Designing a minibinder against a bacterial transposase

A histidine set in a helix marked this site on a bacterial transposase, an enzyme of the kind that moves DNA segments within genomes. Near it ran a stretch of beta strand whose backbone was available for pairing. The binder was an 81-residue miniprotein. All structures and binding effects described here were computed, and none was measured.

Target sequence: MINGHAPKRFYLYAKPVDFRKGHQGLSVIVQEITKIDLFSGAAFIFRPKNAHAVKILTWDSSGLVLVHKKIEDRSFRWPPINDGVMSLSPVQFSALVEGIDWRKVHTARRTRKPKIIA

Starting binder sequence: NRYLKYEAEQLKKPSVFRFRFRNVSSRTRKFNVIVIFRDLKSGGRSTHIQNIRLKPGKSKILDLDTQFDGEVDHEVEIETL

The two are predicted to dock like this:
Amino acid sequence: MINGHAPKRFYLYAKPVDFRKGHQGLSVIVQEITKIDLFSGAAFIFRPKNAHAVKILTWDSSGLVLVHKKIEDRSFRWPPINDGVMSLSPVQFSALVEGIDWRKVHTARRTRKPKIIA
Amino acid sequence: NRYLKYEAEQLKKPSVFRFRFRNVSSRTRKFNVIVIFRDLKSGGRSTHIQNIRLKPGKSKILDLDTQFDGEVDHEVEIETL
Repeated sequence: MINGHAPKRFYLYAKPVDFRKGHQGLSVIVQEITKIDLFSGAAFIFRPKNAHAVKILTWDSSGLVLVHKKIEDRSFRWPPINDGVMSLSPVQFSALVEGIDWRKVHTARRTRKPKIIA
Repeated sequence: NRYLKYEAEQLKKPSVFRFRFRNVSSRTRKFNVIVIFRDLKSGGRSTHIQNIRLKPGKSKILDLDTQFDGEVDHEVEIETL
């Protein structure tokens, strides 16, 4: 059973954007700059110059969804500013939106320490 | 939500709703507030997520832009943290 249209792919645009942009303005960035398929169901994450807000744009089959999240008492941990787009795992995305250092969330068992003791 | 009550009104700038949240409990509490606007024409959504911390009896006003120029409905979800 699907619990709704939860994205499985997450892309972070590392260049700060003007948060006066809404659905249309951010869609333009996705389509014209990142060139990733806006309608794939992926989530596109945008940052402002400060560290206290995030915007997330996704297509959920019924329409464009724009999430604007603000946090108090801590800051989102952004990568260095650049013109690139980076991919996040679902766990990294969850950490990012909670203001946790997502760079320390690189799946504990991924490839860092494949310990086969036999 | 039993600790955070709210009132909503649409302002004269029709894309903006004012929400007044009041902590009606006896303790300082933090809340995760989610306001979802749904455009009745397109089905698109604009979701606002914000933590607020309020002392007993205090209120917070949030003026939220629906991002739509037509009729919307709204839904409010509140989680005590």

In the starting model, the binder's fourth strand lay alongside that target strand. Binder Arg45, Thr47 and Ile49 made backbone hydrogen bonds along the stretch from target Leu64 to Lys70. Arg45 also formed a salt bridge with target Asp60 and a hydrogen bond to the helical histidine, His23, against which the binder's loop residues Gln67 and Phe68 rested. Each mutant carried one edit to the binder and was compared with the best design so far, initially the starting sequence.

1. Ile49Ala was classified as affinity-reducing in the prediction. Binder Ile49 had lain against target Val67 and Lys69 while its backbone paired with target His68 and Lys70. With alanine, the binder could not be placed reliably. A lone methyl group covers little surface, and alanine favors strands less than isoleucine does, so both side-chain contact and strand pairing may have suffered.

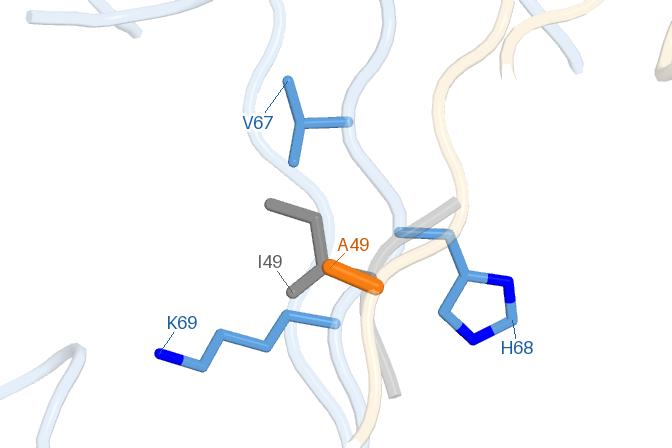
Ile49Ala near target Val67, His68 and Lys69, with the old side chain in gray, the new one in orange and target residues in blue. Throughout, dashed lines are the polar contacts of just the one model drawn; some don't hold up in repeat predictions, and the text doesn't count them.

2. The Gln50Phe mutant's predicted grip on the target was looser than before. Binder Gln50, on the pairing strand, had leaned against target Lys70, and the mutant gave no dependable bound structure. A flexible polar amide may have suited that charged neighbor better than a rigid, nonpolar ring. Glutamine stayed.

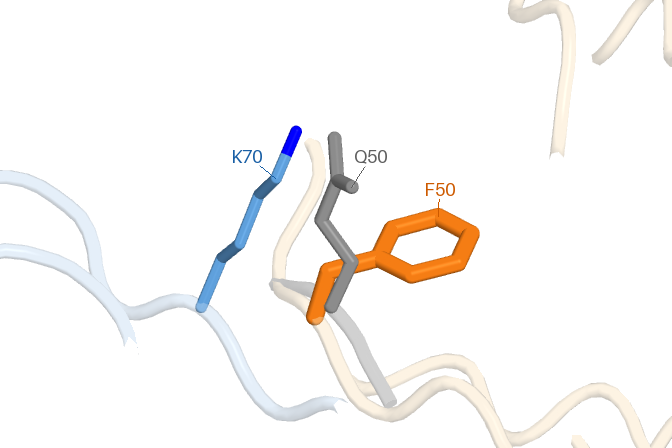
Gln50Phe beside target Lys70.

3. It seemed that Ser42Gln, placed in the best design so far, was inconsequential for predicted binding. Serine in this binder loop only grazed target Ser62, and glutamine did the same. The longer neutral side chain found no new partner, and the edit was not kept.

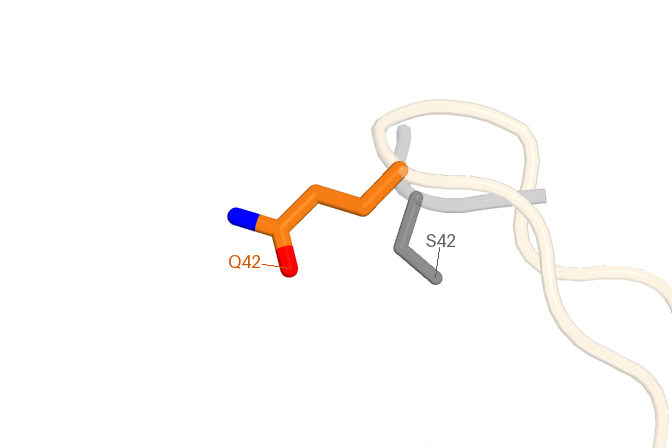
Ser42Gln, with no target residue near enough to be drawn.

4. The Phe68Arg mutant was dropped, as it was predicted to bind the target worse. The ring of binder Phe68 had rested on target His23, a common kind of contact between aromatic side chains. With arginine, the binder's position became uncertain, so there were no trustworthy new contacts to show what had caused the decline.

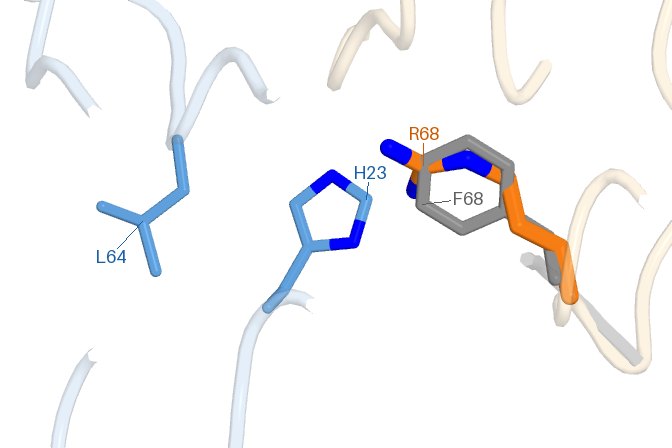
Phe68Arg, with the mutant laid onto the earlier design's pose, near target His23 and Leu64.

5. With Thr47Ile in place, predicted binding rose sharply. Binder Thr47 had touched target Val67 and made backbone hydrogen bonds with target Leu66 and His68. Isoleucine preserved all of this and also reached target Val65 and Asn3. Both amino acids branch at the beta carbon and suit a strand, but isoleucine replaces the hydroxyl with a larger hydrocarbon group. Better coverage of the neighboring valines was the likely source of the gain. This mutant became the best design so far.

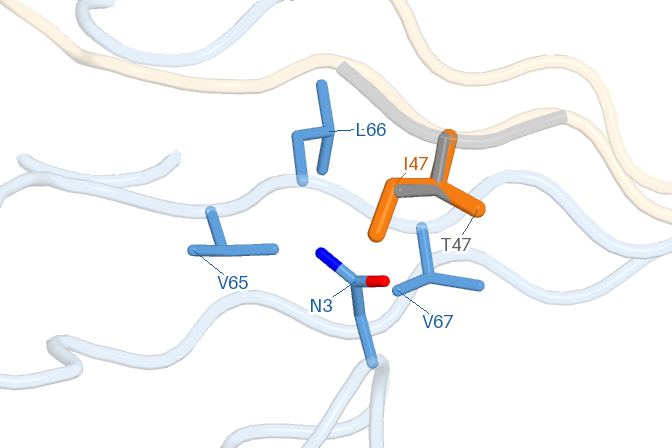
Thr47Ile among target Asn3, Val65, Leu66 and Val67.

6. Ser46Lys on the binder sent predicted binding far below that of the best design so far. Binder Ser46 had made only glancing contact with target His23 and Leu66, and the lysine mutant had no convincing bound arrangement. Side chains alternate sides along a strand, so this one pointed away from the face occupied by Arg45 and Ile47. A long, charged residue may have been crowded there, or repelled by nearby target Lys55. Serine was retained.

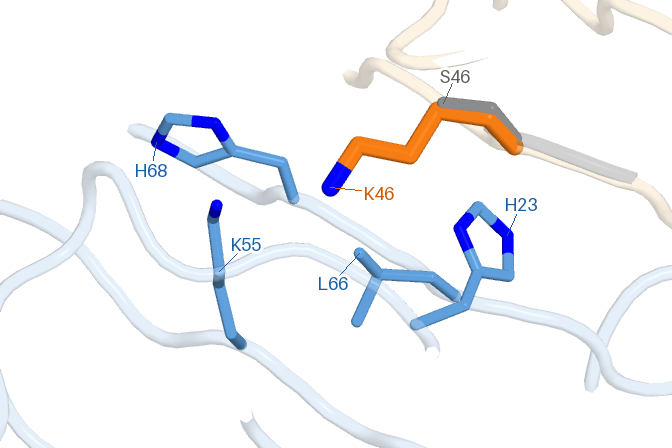
Ser46Lys, with the mutant overlaid on the earlier design's pose, near target His23, Lys55, Leu66 and His68.

7. Ser42Arg was classified as affinity-enhancing in the prediction. Serine had brushed target Ser62, whereas arginine made no lasting contact with the target. The gains appeared nearby: binder Gly44 formed a backbone hydrogen bond with target Ser62, and binder Arg45 both hydrogen-bonded to Ser62 and met target Asn3. Arginine may therefore have acted indirectly, by settling the loop that led into the pairing strand. Since glutamine had made no difference here, added length alone seemed insufficient. The best design so far became Thr47Ile/Ser42Arg.

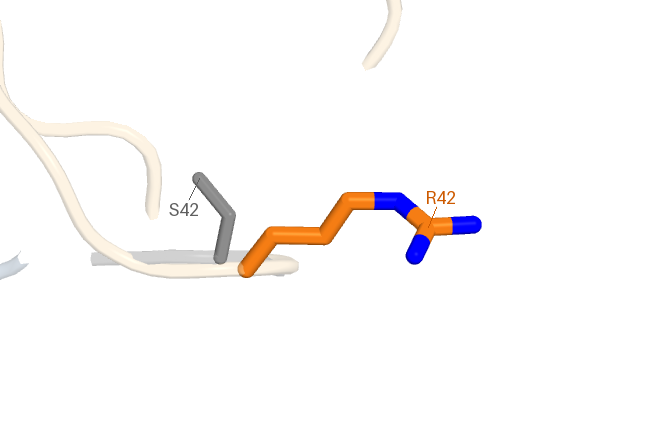
Ser42Arg, with no target residue within drawing range.

8. The Phe68His mutant's modelled hold on the target was looser than before. Binder Phe68 had lain against target His23, and the smaller, more polar histidine ring did not maintain any target contact. Aromatic character alone was evidently no substitute, although the lost contact did not necessarily explain the decline. Phenylalanine remained.

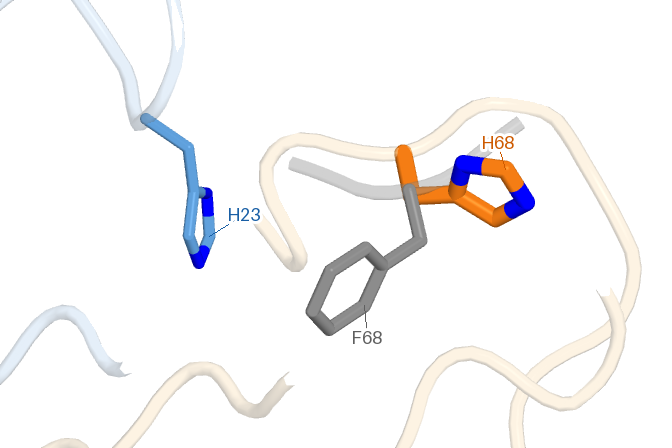
Phe68His beside target His23.

9. Lys30Thr appeared to be inconsequential for predicted binding. Lys30, on the binder's third strand, had just reached target Asp73, while the shorter threonine had no consistent partner. Opposite charges at the rim of an interface often contribute little because water competes for both, which may have applied here. The edit was not adopted.

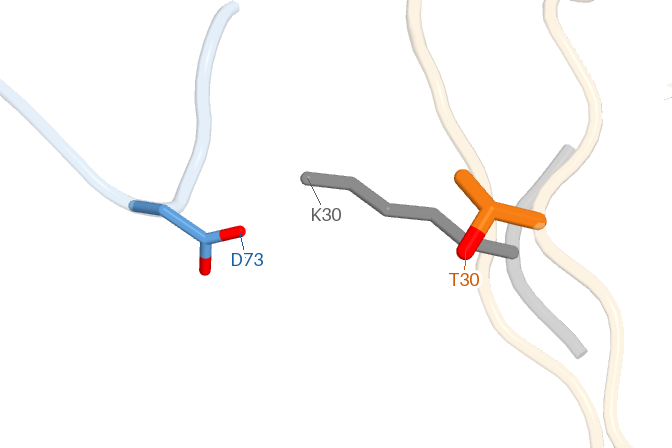
Lys30Thr near target Asp73.

10. The Ile47His mutant was discarded, being predicted to bind the target much worse. Histidine kept the backbone bonds to target Leu66 and His68 and touched target Asn3 and Val67, but it lost isoleucine's contact with target Val65. The bond between binder Gly44 and target Ser62 also disappeared. Both threonine and histidine had now missed Val65 and fared far worse than isoleucine, suggesting that this position needed a nonpolar side chain able to span both valines.

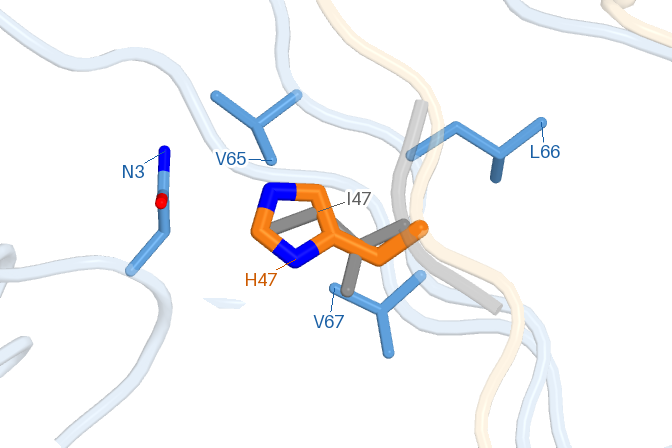
Ile47His among target Asn3, Val65, Leu66 and Val67.

11. With Gln67His in place, predicted binding rose. Glutamine in this binder loop had rested against target Gly22 and His23. Histidine stayed against Gly22, gave up His23 and formed a hydrogen bond with target Lys55. An uncharged histidine ring can accept a hydrogen bond from lysine, and its rigidity may have helped to hold that geometry. The edit was carried forward, making Thr47Ile/Ser42Arg/Gln67His the best design so far.

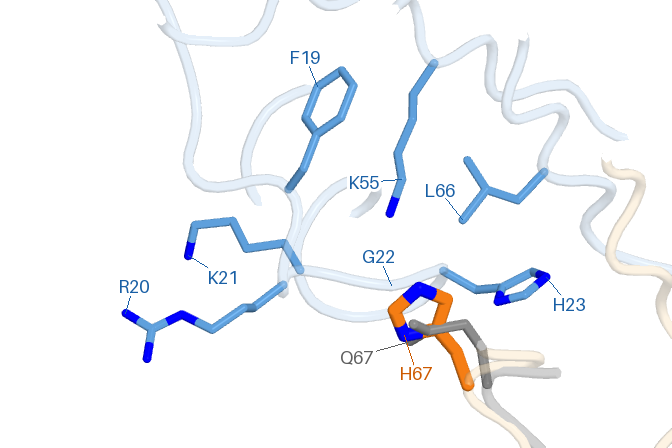
Gln67His with surrounding target residues, including Gly22, His23 and Lys55.

12. Ile49Glu on the binder brought predicted binding down steeply relative to the best design so far. Isoleucine had covered target Val67 and Lys69 and paired with the backbone of target His68 and Lys70. The mutant bound in a different orientation, with Glu49 against target His23 and its backbone bonded to target Leu66. Attraction to Lys69 might have been expected, but the original strand alignment was lost. A carboxylate on a fairly short side chain was probably a poor match for the nonpolar Val67. Isoleucine stayed.

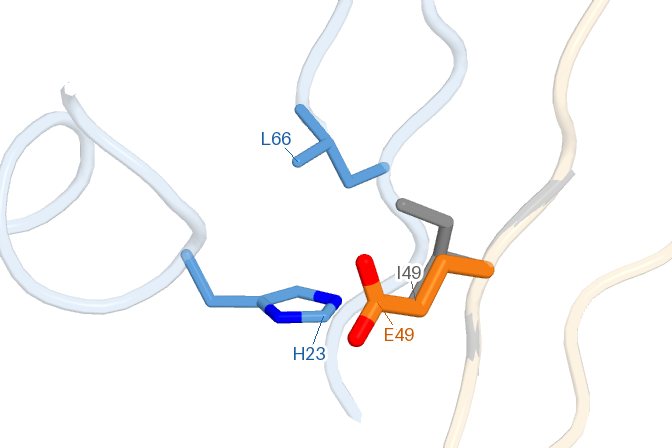
Ile49Glu, with the old binder laid onto the new pose, near target His23 and Leu66.

13. Ile52Val was classified as affinity-neutral in the prediction. Neither side chain, farther along the binder's fourth strand, was in regular contact with the target. Removing one carbon while preserving a branched, nonpolar residue apparently disturbed little, and the edit was set aside.

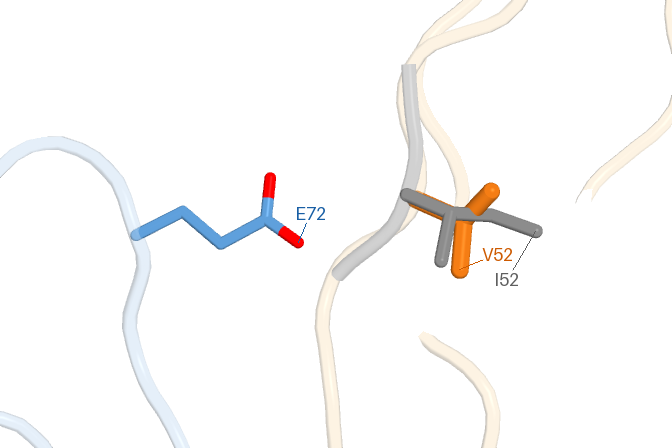
Ile52Val in the vicinity of target Glu72.

14. The Ile49Lys mutant's computed grip was about as tight as before. Like isoleucine, lysine lay against target Val67 and Lys69 and kept the backbone bonds to target His68 and Lys70. Its long hydrocarbon stem could plausibly cover the valine while holding the charged tip out in water. Alanine had lacked that reach, and glutamate carried its charge nearer the backbone, so the position seemed to need enough nonpolar length more than one particular residue. With nothing gained, isoleucine was retained.

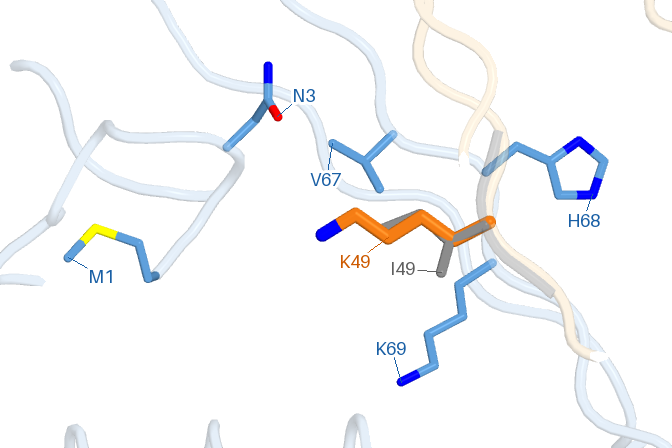
Ile49Lys with nearby target residues, including Val67, His68 and Lys69.

15. It seemed that His48Asn had little consequence for predicted binding. Binder His48 had sat against target His68, which the smaller asparagine only skimmed. Close contact between the two rings thus appeared dispensable, at least with a compact, neutral replacement. The best design so far was unchanged.

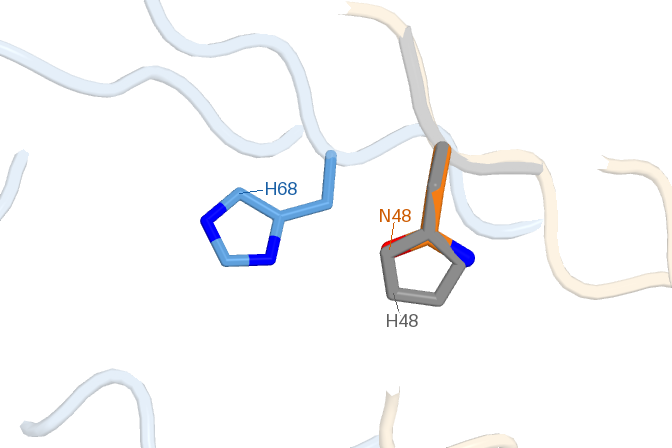
His48Asn opposite target His68.

16. The Phe68Ser mutant brought no clear gain or loss in predicted binding. Serine gave up the contact between binder Phe68 and target His23, while binder Arg45 gained a hydrogen bond to the backbone of target Asn3. The ring was therefore not essential in this design, although arginine and histidine had both done worse in its place. The new bond may have compensated, or the edits adopted in the meantime may have mattered; the contacts did not settle the question. Phenylalanine was kept.

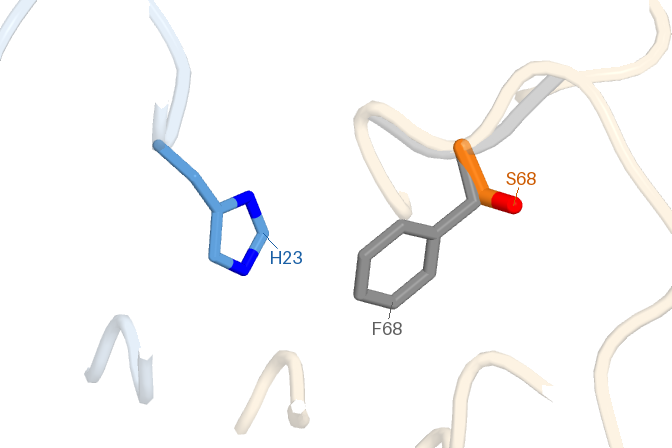
Phe68Ser beside target His23.

17. With His48Arg in place, predicted binding fell sharply. Binder His48 had rested on target His68, and the arginine mutant yielded no reliable complex. Because asparagine had been tolerated, the loss of the ring was an unlikely cause, and arginine's length or positive charge was more suspect. This position shared a strand face with Ser46, where lysine had also fared badly. The edit was rejected.

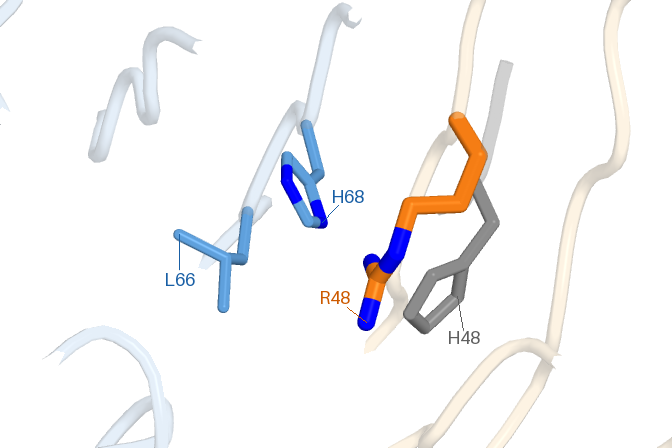
His48Arg near target Leu66 and His68.

The best design overall was Thr47Ile/Ser42Arg/Gln67His, which had a confidently modelled interface and was predicted to bind far better than the starting design.

Final binder sequence: NRYLKYEAEQLKKPSVFRFRFRNVSSRTRKFNVIVIFRDLKRGGRSIHIQNIRLKPGKSKILDLDTHFDGEVDHEVEIETL

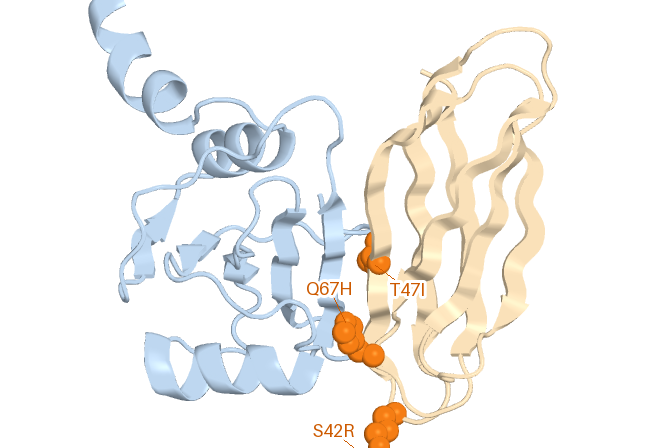
The final complex, with the target in pale blue, the binder in pale orange and the side chains that differ from the start as orange spheres.

For this target, the predictions favored a binder strand running from Gly44 to Gln50, paired with the target backbone from Ser62 to Lys70. On one face, binder Arg45, which was never varied, supplied a salt bridge to target Asp60. Binder position 47 did best with branched, nonpolar isoleucine across target Val65 and Val67, and position 49 needed a long nonpolar stretch, from isoleucine or lysine, over target Val67 and Lys69. On the other face, modest neutral residues were preferred: serine at 46, histidine or asparagine at 48, and glutamine at 50.

Outside the strand, the predictions favored histidine at binder position 67, hydrogen-bonded to target Lys55, and arginine at 42, apparently for an indirect effect. Position 68 accepted phenylalanine or serine, while the edits at 30 and 52 mattered little. The choices to avoid, by the same predictions, were long, positively charged side chains at 46 and 48, polar ones at 47, alanine or glutamate at 49, phenylalanine at 50, and arginine or histidine at 68.